Biochemist: How does a nanobody grip a surface where greasy side chains lie among arginines and other polar groups? Covering the former pays, but burying the latter without partners costs. Our target is a DUF1330 domain-containing protein from Roseobacteraceae.

The target sequence is: MVFRVTVHLWQTPGAARAFRQFEDQAMEIMRGYGAEITVEVPEGAEVPDEIHHLTFPSPAEFTAYRLDHRLQDLAPLREQGVQKTALFWPDGPPEA

The starting nanobody is: EVQLQASGGGLVQAGGSLRLSCAASRSIFRIIGTGWYRQAPGKQRELVASILGGYLTHYPDSVKGRFAISRDNAENTVYLQMNSLKPEDTAVYYCNTFDSYGNSFWGQGTQVTVSS

Co-folded model of the target and the binder:
């Protein structure tokens, strides 16, 4: 069963290079888990800088991506370039 | 700042069992997923158990049927039950979590040593 996640991303002001570097590397890692990625750049006030629509082959691949140690290695770059993120669940949140 | 601490490691004979615990220094709102990975000297890190939400578990073939991950939200604790341990399970075991805001939390590991 495919697993869909929508991510809203806000870039740290003035940190476009770090933001892009982090996101490009994170996308490369998640593609290694079979993710399909669609990037939306919304217009308007009070919107995120980017919206990523992710489809993983299953919840297991999404979870393994999120736990991948390479994301830990990228944490300083993320802290520099990403002001804020939020995760949304088009098919409903994972139940406790 | 949330810190994770894995505990419950130790020395055990082959065929034995251990139960590892992973505790956060304070409550993490909106935890979505948790996992356990291990690393032995000279080996790559290996994810050995994960749980998404409260029930979506996954294990690699190397530990499937022997390891079980569970989460106790009331105690803010995640467990890894390890049964039928083998010398090749010897490693430092780490836990990590992520929340619905895209934050990841990592922590100190615990040594598991399985003697033959």
């Amino acid at each position: 069963m495919v697993f869909r996640v929508t991510v809203h991303l806000w870039q740290t002001p003035g940190a476009a290079r770090a933001f892009r570097q982090f996101e490009d590397q994170a996308m490369e890692i998640m593609r290694g888990y079979g993710a399909e990625i669609t990037v939306e750049v919304p217009e308007g006030a009070e919107v995120p800088d980017e919206i990523h629509h992710l489809t993983f082959p299953s919840p297991a691949e999404f979870t393994a991506y999120r736990l991948d140690h390479r994301l830990q290695d990228l944490a300083p770059l993320r802290e520099q370039g990403v002001q804020k993120t939020a995760l949304f669940w088009p098919d409903g949140p994972p139940e406790a | 700042e949330v810190q994770l601490q894995a505990s419950g490691g130790g020395l055990v004979q082959a065929g034995g069992s251990l139960r590892l615990s992973c505790a956060a220094s304070r409550s993490i709102f909106r935890i979505i997923g948790t996992g356990w990975y291990r690393q032995a000297p000279g080996k790559q890190r290996e994810l050995v158990a994960s749980i998404l939400g409260g029930y979506l578990t996954h294990y690699p073939d190397s530990v499937k049927g022997r390891f079980a991950i569970s989460r106790d939200n009331a105690e803010n604790t995640v467990y890894l039950q390890m049964n039928s341990l083998k010398p090749e399970d010897t490693a430092v075991y780490y836990c990590n979590t992520f929340d619905s805001y895209g934050n990841s939390f990592w922590g100190q590991g615990t040594q598991v040593t399985v003697s033959s």

Structural biologist: Every structure and outcome we discuss comes from a model's prediction, and none from an experiment. Residues are numbered sequentially along each chain, without an antibody numbering scheme. Each design is compared with the parent sequence, meaning the best one so far.

Biochemist: What does S100K, in the nanobody's CDR3, do?

Structural biologist: It is much less likely to bind, by the model. S100 forms a backbone-to-backbone hydrogen bond with the target's strand residue L87. With lysine there is no reliable placement of the nanobody, so the cause is unclear.

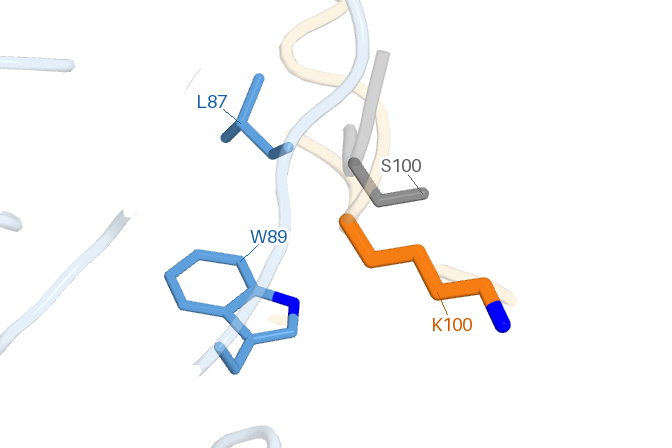
S100K near target L87 and W89, with the old side chain gray, the new one orange and target residues blue. Here and below, any dashes link polar atoms that lie close in one sampled model; some don't hold up in repeat predictions, and the text doesn't count them.

Biochemist: And S50K, in CDR2?

Structural biologist: Predicted binding is far weaker. S50 only grazes the target's helical T63 and L67, and the mutant finds no convincing binding mode. There may be too little room for a long, charged side chain.

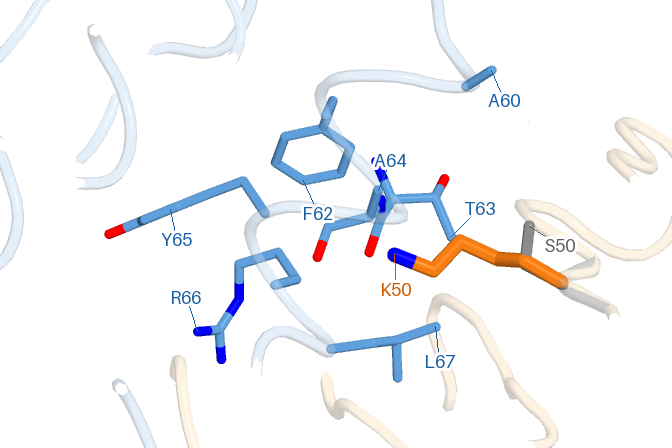
S50K laid onto the earlier design's pose, by target T63, A64 and L67.

Biochemist: What about N96S, in CDR3?

Structural biologist: That is predicted to stabilize the complex. Asparagine rests against target L67 and hydrogen-bonds to its backbone, whereas serine just brushes it. Lost contacts don't explain a gain, though a smaller residue may let the surfaces settle together. N96S enters the parent sequence.

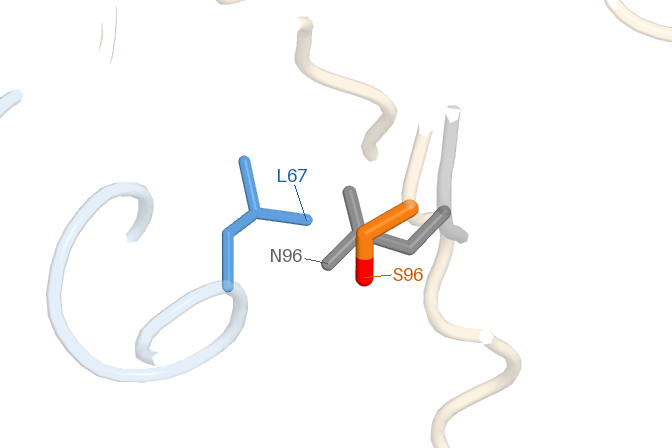
N96S beside target L67.

Biochemist: How does T34L fare, in CDR1?

Structural biologist: Predicted binding is essentially unchanged. Both residues sit at the fringe of target L67. The nanobody's Y37 gains contact with L67 and hydrogen bonds to the backbone of L67 and D68, without net benefit, so T34 stays.

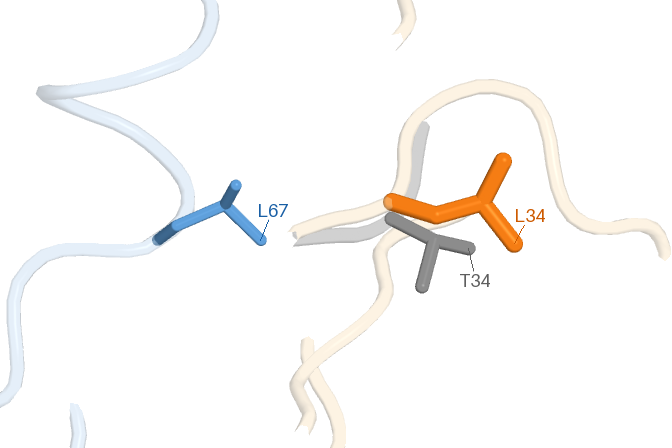
T34L next to target L67.

Biochemist: F98Y adds a hydroxyl in CDR3. What happens?

Structural biologist: It is expected to be a much weaker binder. F98 nestles against the target's F62, T63, R66 and L67, and the tyrosine version cannot be docked with confidence. I infer that the hydroxyl lacks either room or a polar partner.

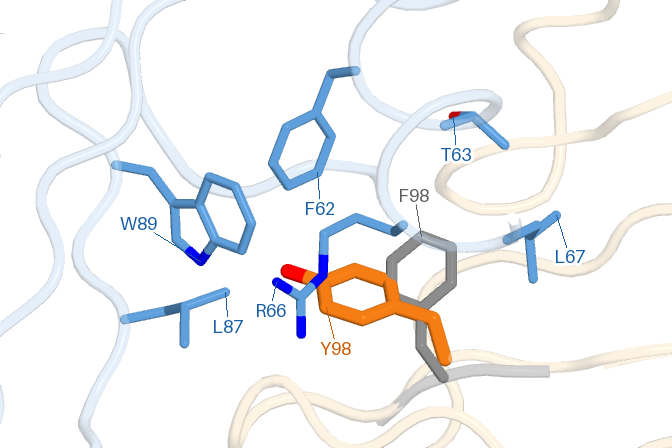
F98Y among target F62, T63, R66 and L67.

Biochemist: Further along CDR3, what does G102Q do?

Structural biologist: It is predicted to destabilize the complex. Glutamine keeps glycine's backbone hydrogen bond to target R66, adds another to that residue, and lies against R66, T85 and L87. Nanobody Y37 also engages L67 and D68. The added contacts may not repay stripping water from an amide.

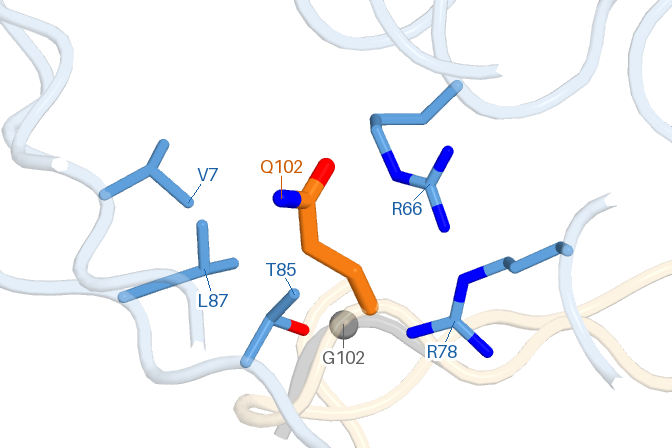
G102Q with target R66, T85 and L87.

Biochemist: And S96Y?

Structural biologist: The model makes it far less likely to bind. Serine makes only glancing contact with target L67, and tyrosine leaves the binding geometry unresolved. A large ring probably doesn't fit here.

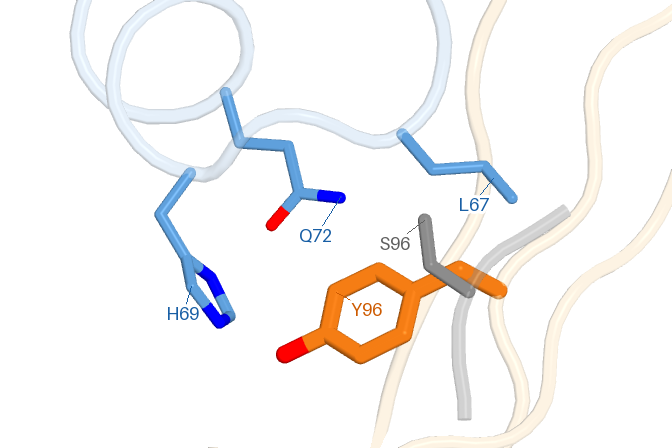
S96Y near target L67, H69 and Q72.

Biochemist: What about G102L?

Structural biologist: Predicted binding is much stronger. Leucine retains the backbone hydrogen bond to target R66 and adds packing against V7, R66 and L87. New hydrogen bonds also appear, from nanobody S96 to target Q72, and from N103 and the Y101 backbone to target R78. Leucine seems to fill a nonpolar recess, where it suits the surroundings better than glutamine and may steady the loop. The parent sequence now carries N96S+G102L.

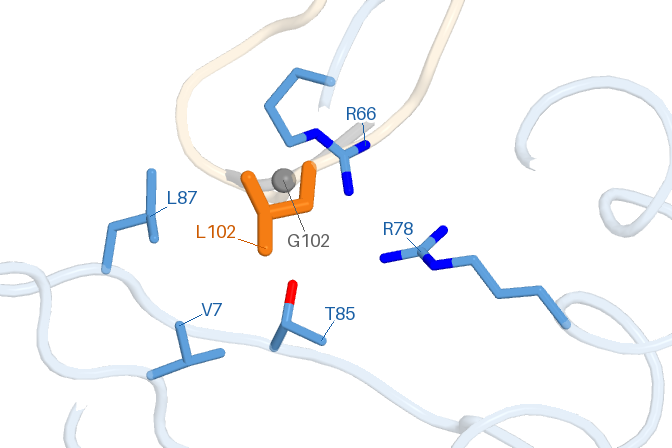
G102L among target V7, R66, R78 and L87.

Biochemist: What does S100K do in this background?

Structural biologist: It makes no appreciable difference to predicted binding. Serine and lysine alike merely skim target L87 now. Perhaps the backbone bond at position 100 mattered more before L102 anchored the loop; either way, a mutation's effect depends on its background. S100 stays.

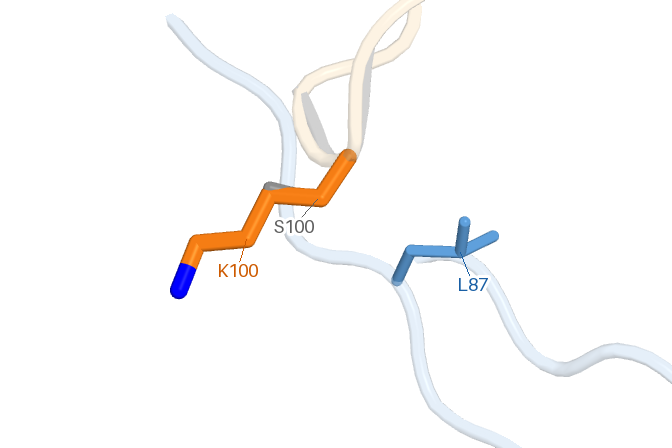
S100K beside target L87.

Biochemist: And L102Y?

Structural biologist: It is predicted to destabilize the complex greatly. Tyrosine hydrogen-bonds to target Y65 and still meets R66 and L87, but trades V7 for T85. Nanobody S96 loses its bond to Q72, and the Y101 backbone its bonds to R78 and T85, while W106 picks up L67, D68 and H69. The ring apparently pushes the loop out of register.

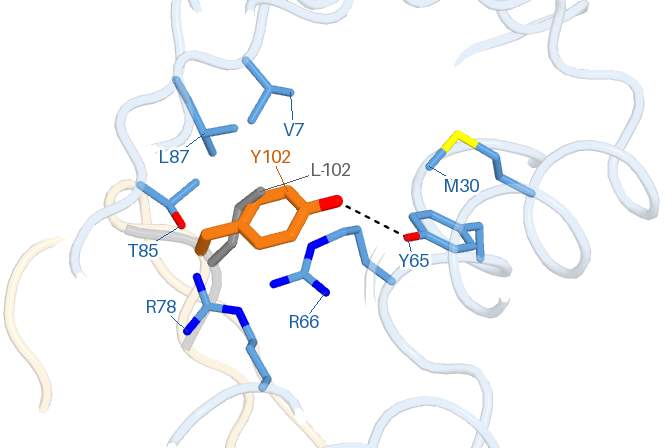
L102Y with target V7, Y65, R66, T85 and L87.

Biochemist: In CDR2, how does L52A do?

Structural biologist: We expect a far weaker binder. L52 sits in a hydrophobic cluster of target F3, P59, F62 and P94. Alanine yields no dependable pose, plausibly because a methyl group leaves that patch unfilled.

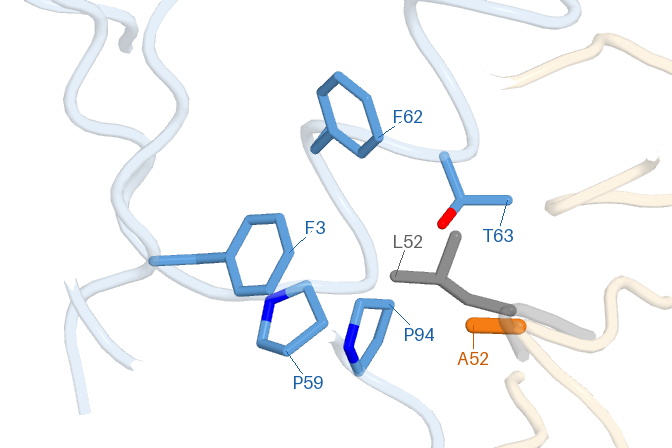
L52A laid onto the earlier design's pose, near target F3, P59, F62 and P94.

Biochemist: What about S96Y with L102 present?

Structural biologist: Predicted binding is again much weaker. Tyrosine leans on target Q72 in place of serine's hydrogen bond, and nanobody W106 loses touch with A75. Bulk here looks costly in both backgrounds.

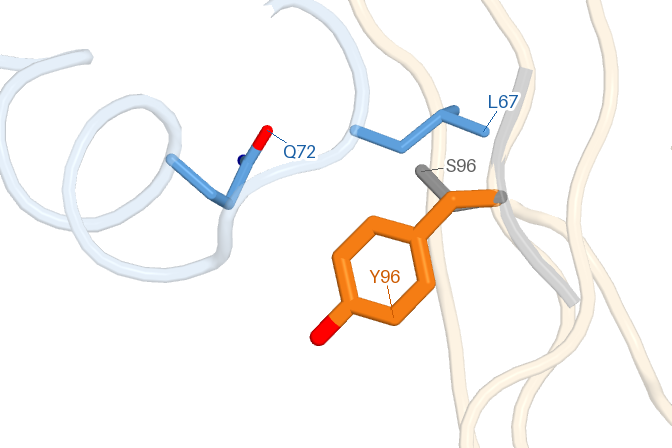
S96Y by target L67 and Q72.

Biochemist: And L52T?

Structural biologist: It is much less likely to bind, by the model. Leucine's contacts with the target's phenylalanines and prolines give way to an uncertain arrangement. Threonine is shorter and partly polar, which presumably serves that cluster poorly.

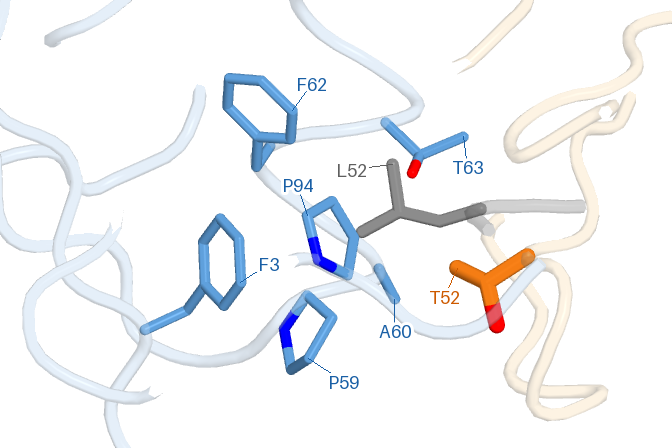
L52T near target F3, P59, F62 and P94.

Biochemist: What does S96V do?

Structural biologist: It is expected to be a weaker binder. Valine presses on target L67 but cannot make serine's hydrogen bond to Q72. Nanobody F98 also loses T63, and W106 loses A75, suggesting that even modest branching disturbs the neighbors.

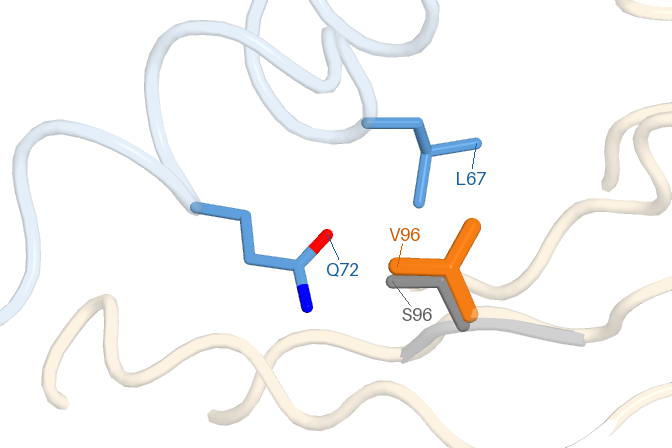
S96V with target L67 and Q72.

Biochemist: How about I32L, in CDR1?

Structural biologist: The model predicts a more stable complex. Both isomers lie against W89 in a target loop, and the nanobody's framework L47 now reaches target L67. Moving the branch point may improve the fit, though the contacts say little about why. I32L joins the parent sequence.

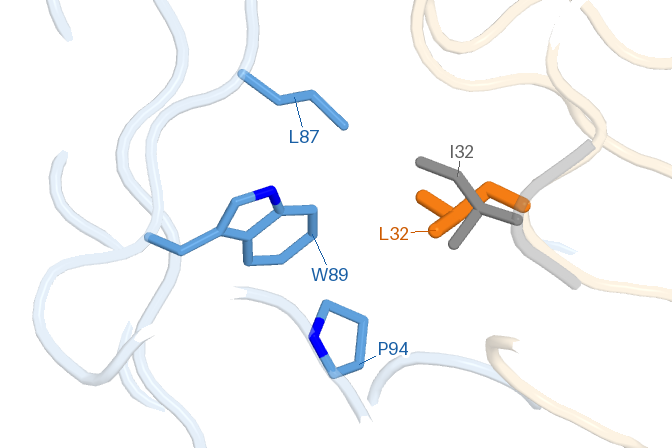
I32L near target L87, W89 and P94.

Biochemist: And S50N?

Structural biologist: Predicted binding weakens sharply. Where serine hardly meets the helix, asparagine contacts target T63 and hydrogen-bonds to the A60 backbone. Nanobody Y37 gains L67 and W106 bonds to Q72, but R45 loses H69, and L47 loses A64 and L67. As with lysine, extra size may wedge the surfaces apart.

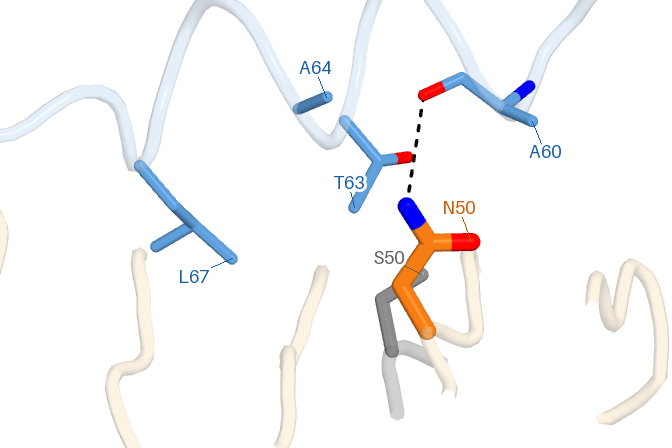
S50N among target A60, T63, A64 and L67.

Biochemist: What about L52K?

Structural biologist: It is predicted to destabilize the complex severely. The model cannot settle on a pose once leucine is gone from beside target F3, P59, F62 and P94. Lysine has the length, but would probably bury a charge among nonpolar rings.

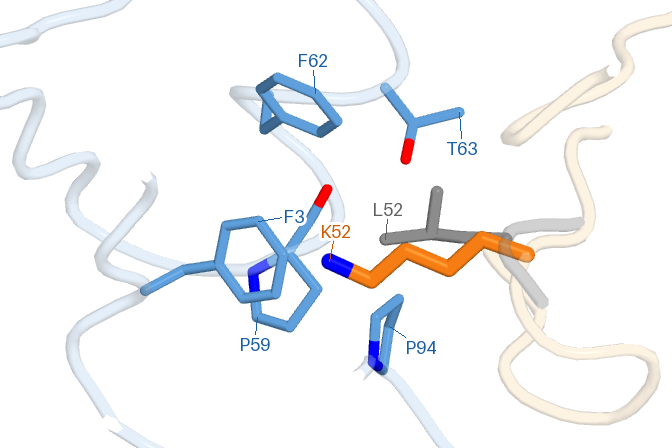
L52K laid onto the earlier design's pose, near target F3, P59, F62 and P94.

Biochemist: Which design comes out best overall?

Structural biologist: I32L+N96S+G102L, which has a confidently modelled interface and is expected to be a much stronger binder than the starting nanobody.

Its sequence is: EVQLQASGGGLVQAGGSLRLSCAASRSIFRILGTGWYRQAPGKQRELVASILGGYLTHYPDSVKGRFAISRDNAENTVYLQMNSLKPEDTAVYYCSTFDSYLNSFWGQGTQVTVSS

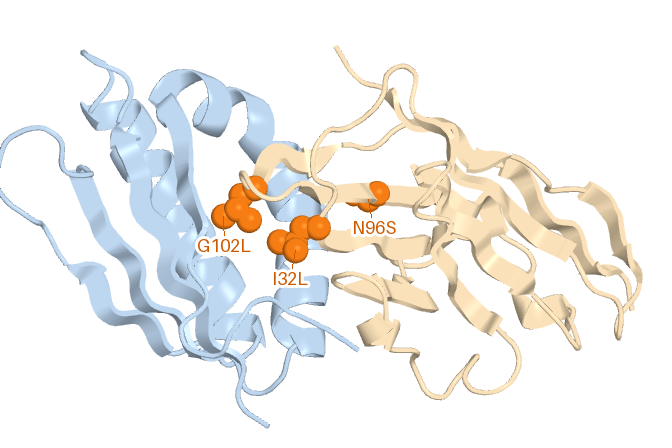
The whole final complex, with the target pale blue, the binder pale orange and the side chains that differ from the start as orange spheres.

Biochemist: So what does this target want from a binder?

Structural biologist: The predictions favor well-fitted nonpolar side chains: leucine at binder position 52 for target F3, P59, F62 and P94; phenylalanine at 98 along the helix from F62 to L67; leucine at 102 against V7, R66 and L87; and leucine at 32 on W89. Around them, CDR3 hydrogen-bonds to target R66, Q72, R78 and T85, and framework residues R45, L47 and W106 add packing, though those framework positions are untested.

Binder positions 50 and 96 do best with a small serine, which at 96 can bond to Q72. Position 34 tolerates leucine, and 100 tolerates lysine only in the background carrying N96S+G102L. The predictions argue against larger residues at 50 and 96, short or charged ones at 52, a ring hydroxyl at 98, and glutamine or tyrosine at 102. An added hydrogen bond is no guarantee of stronger predicted binding, especially when it comes at the expense of the surrounding fit.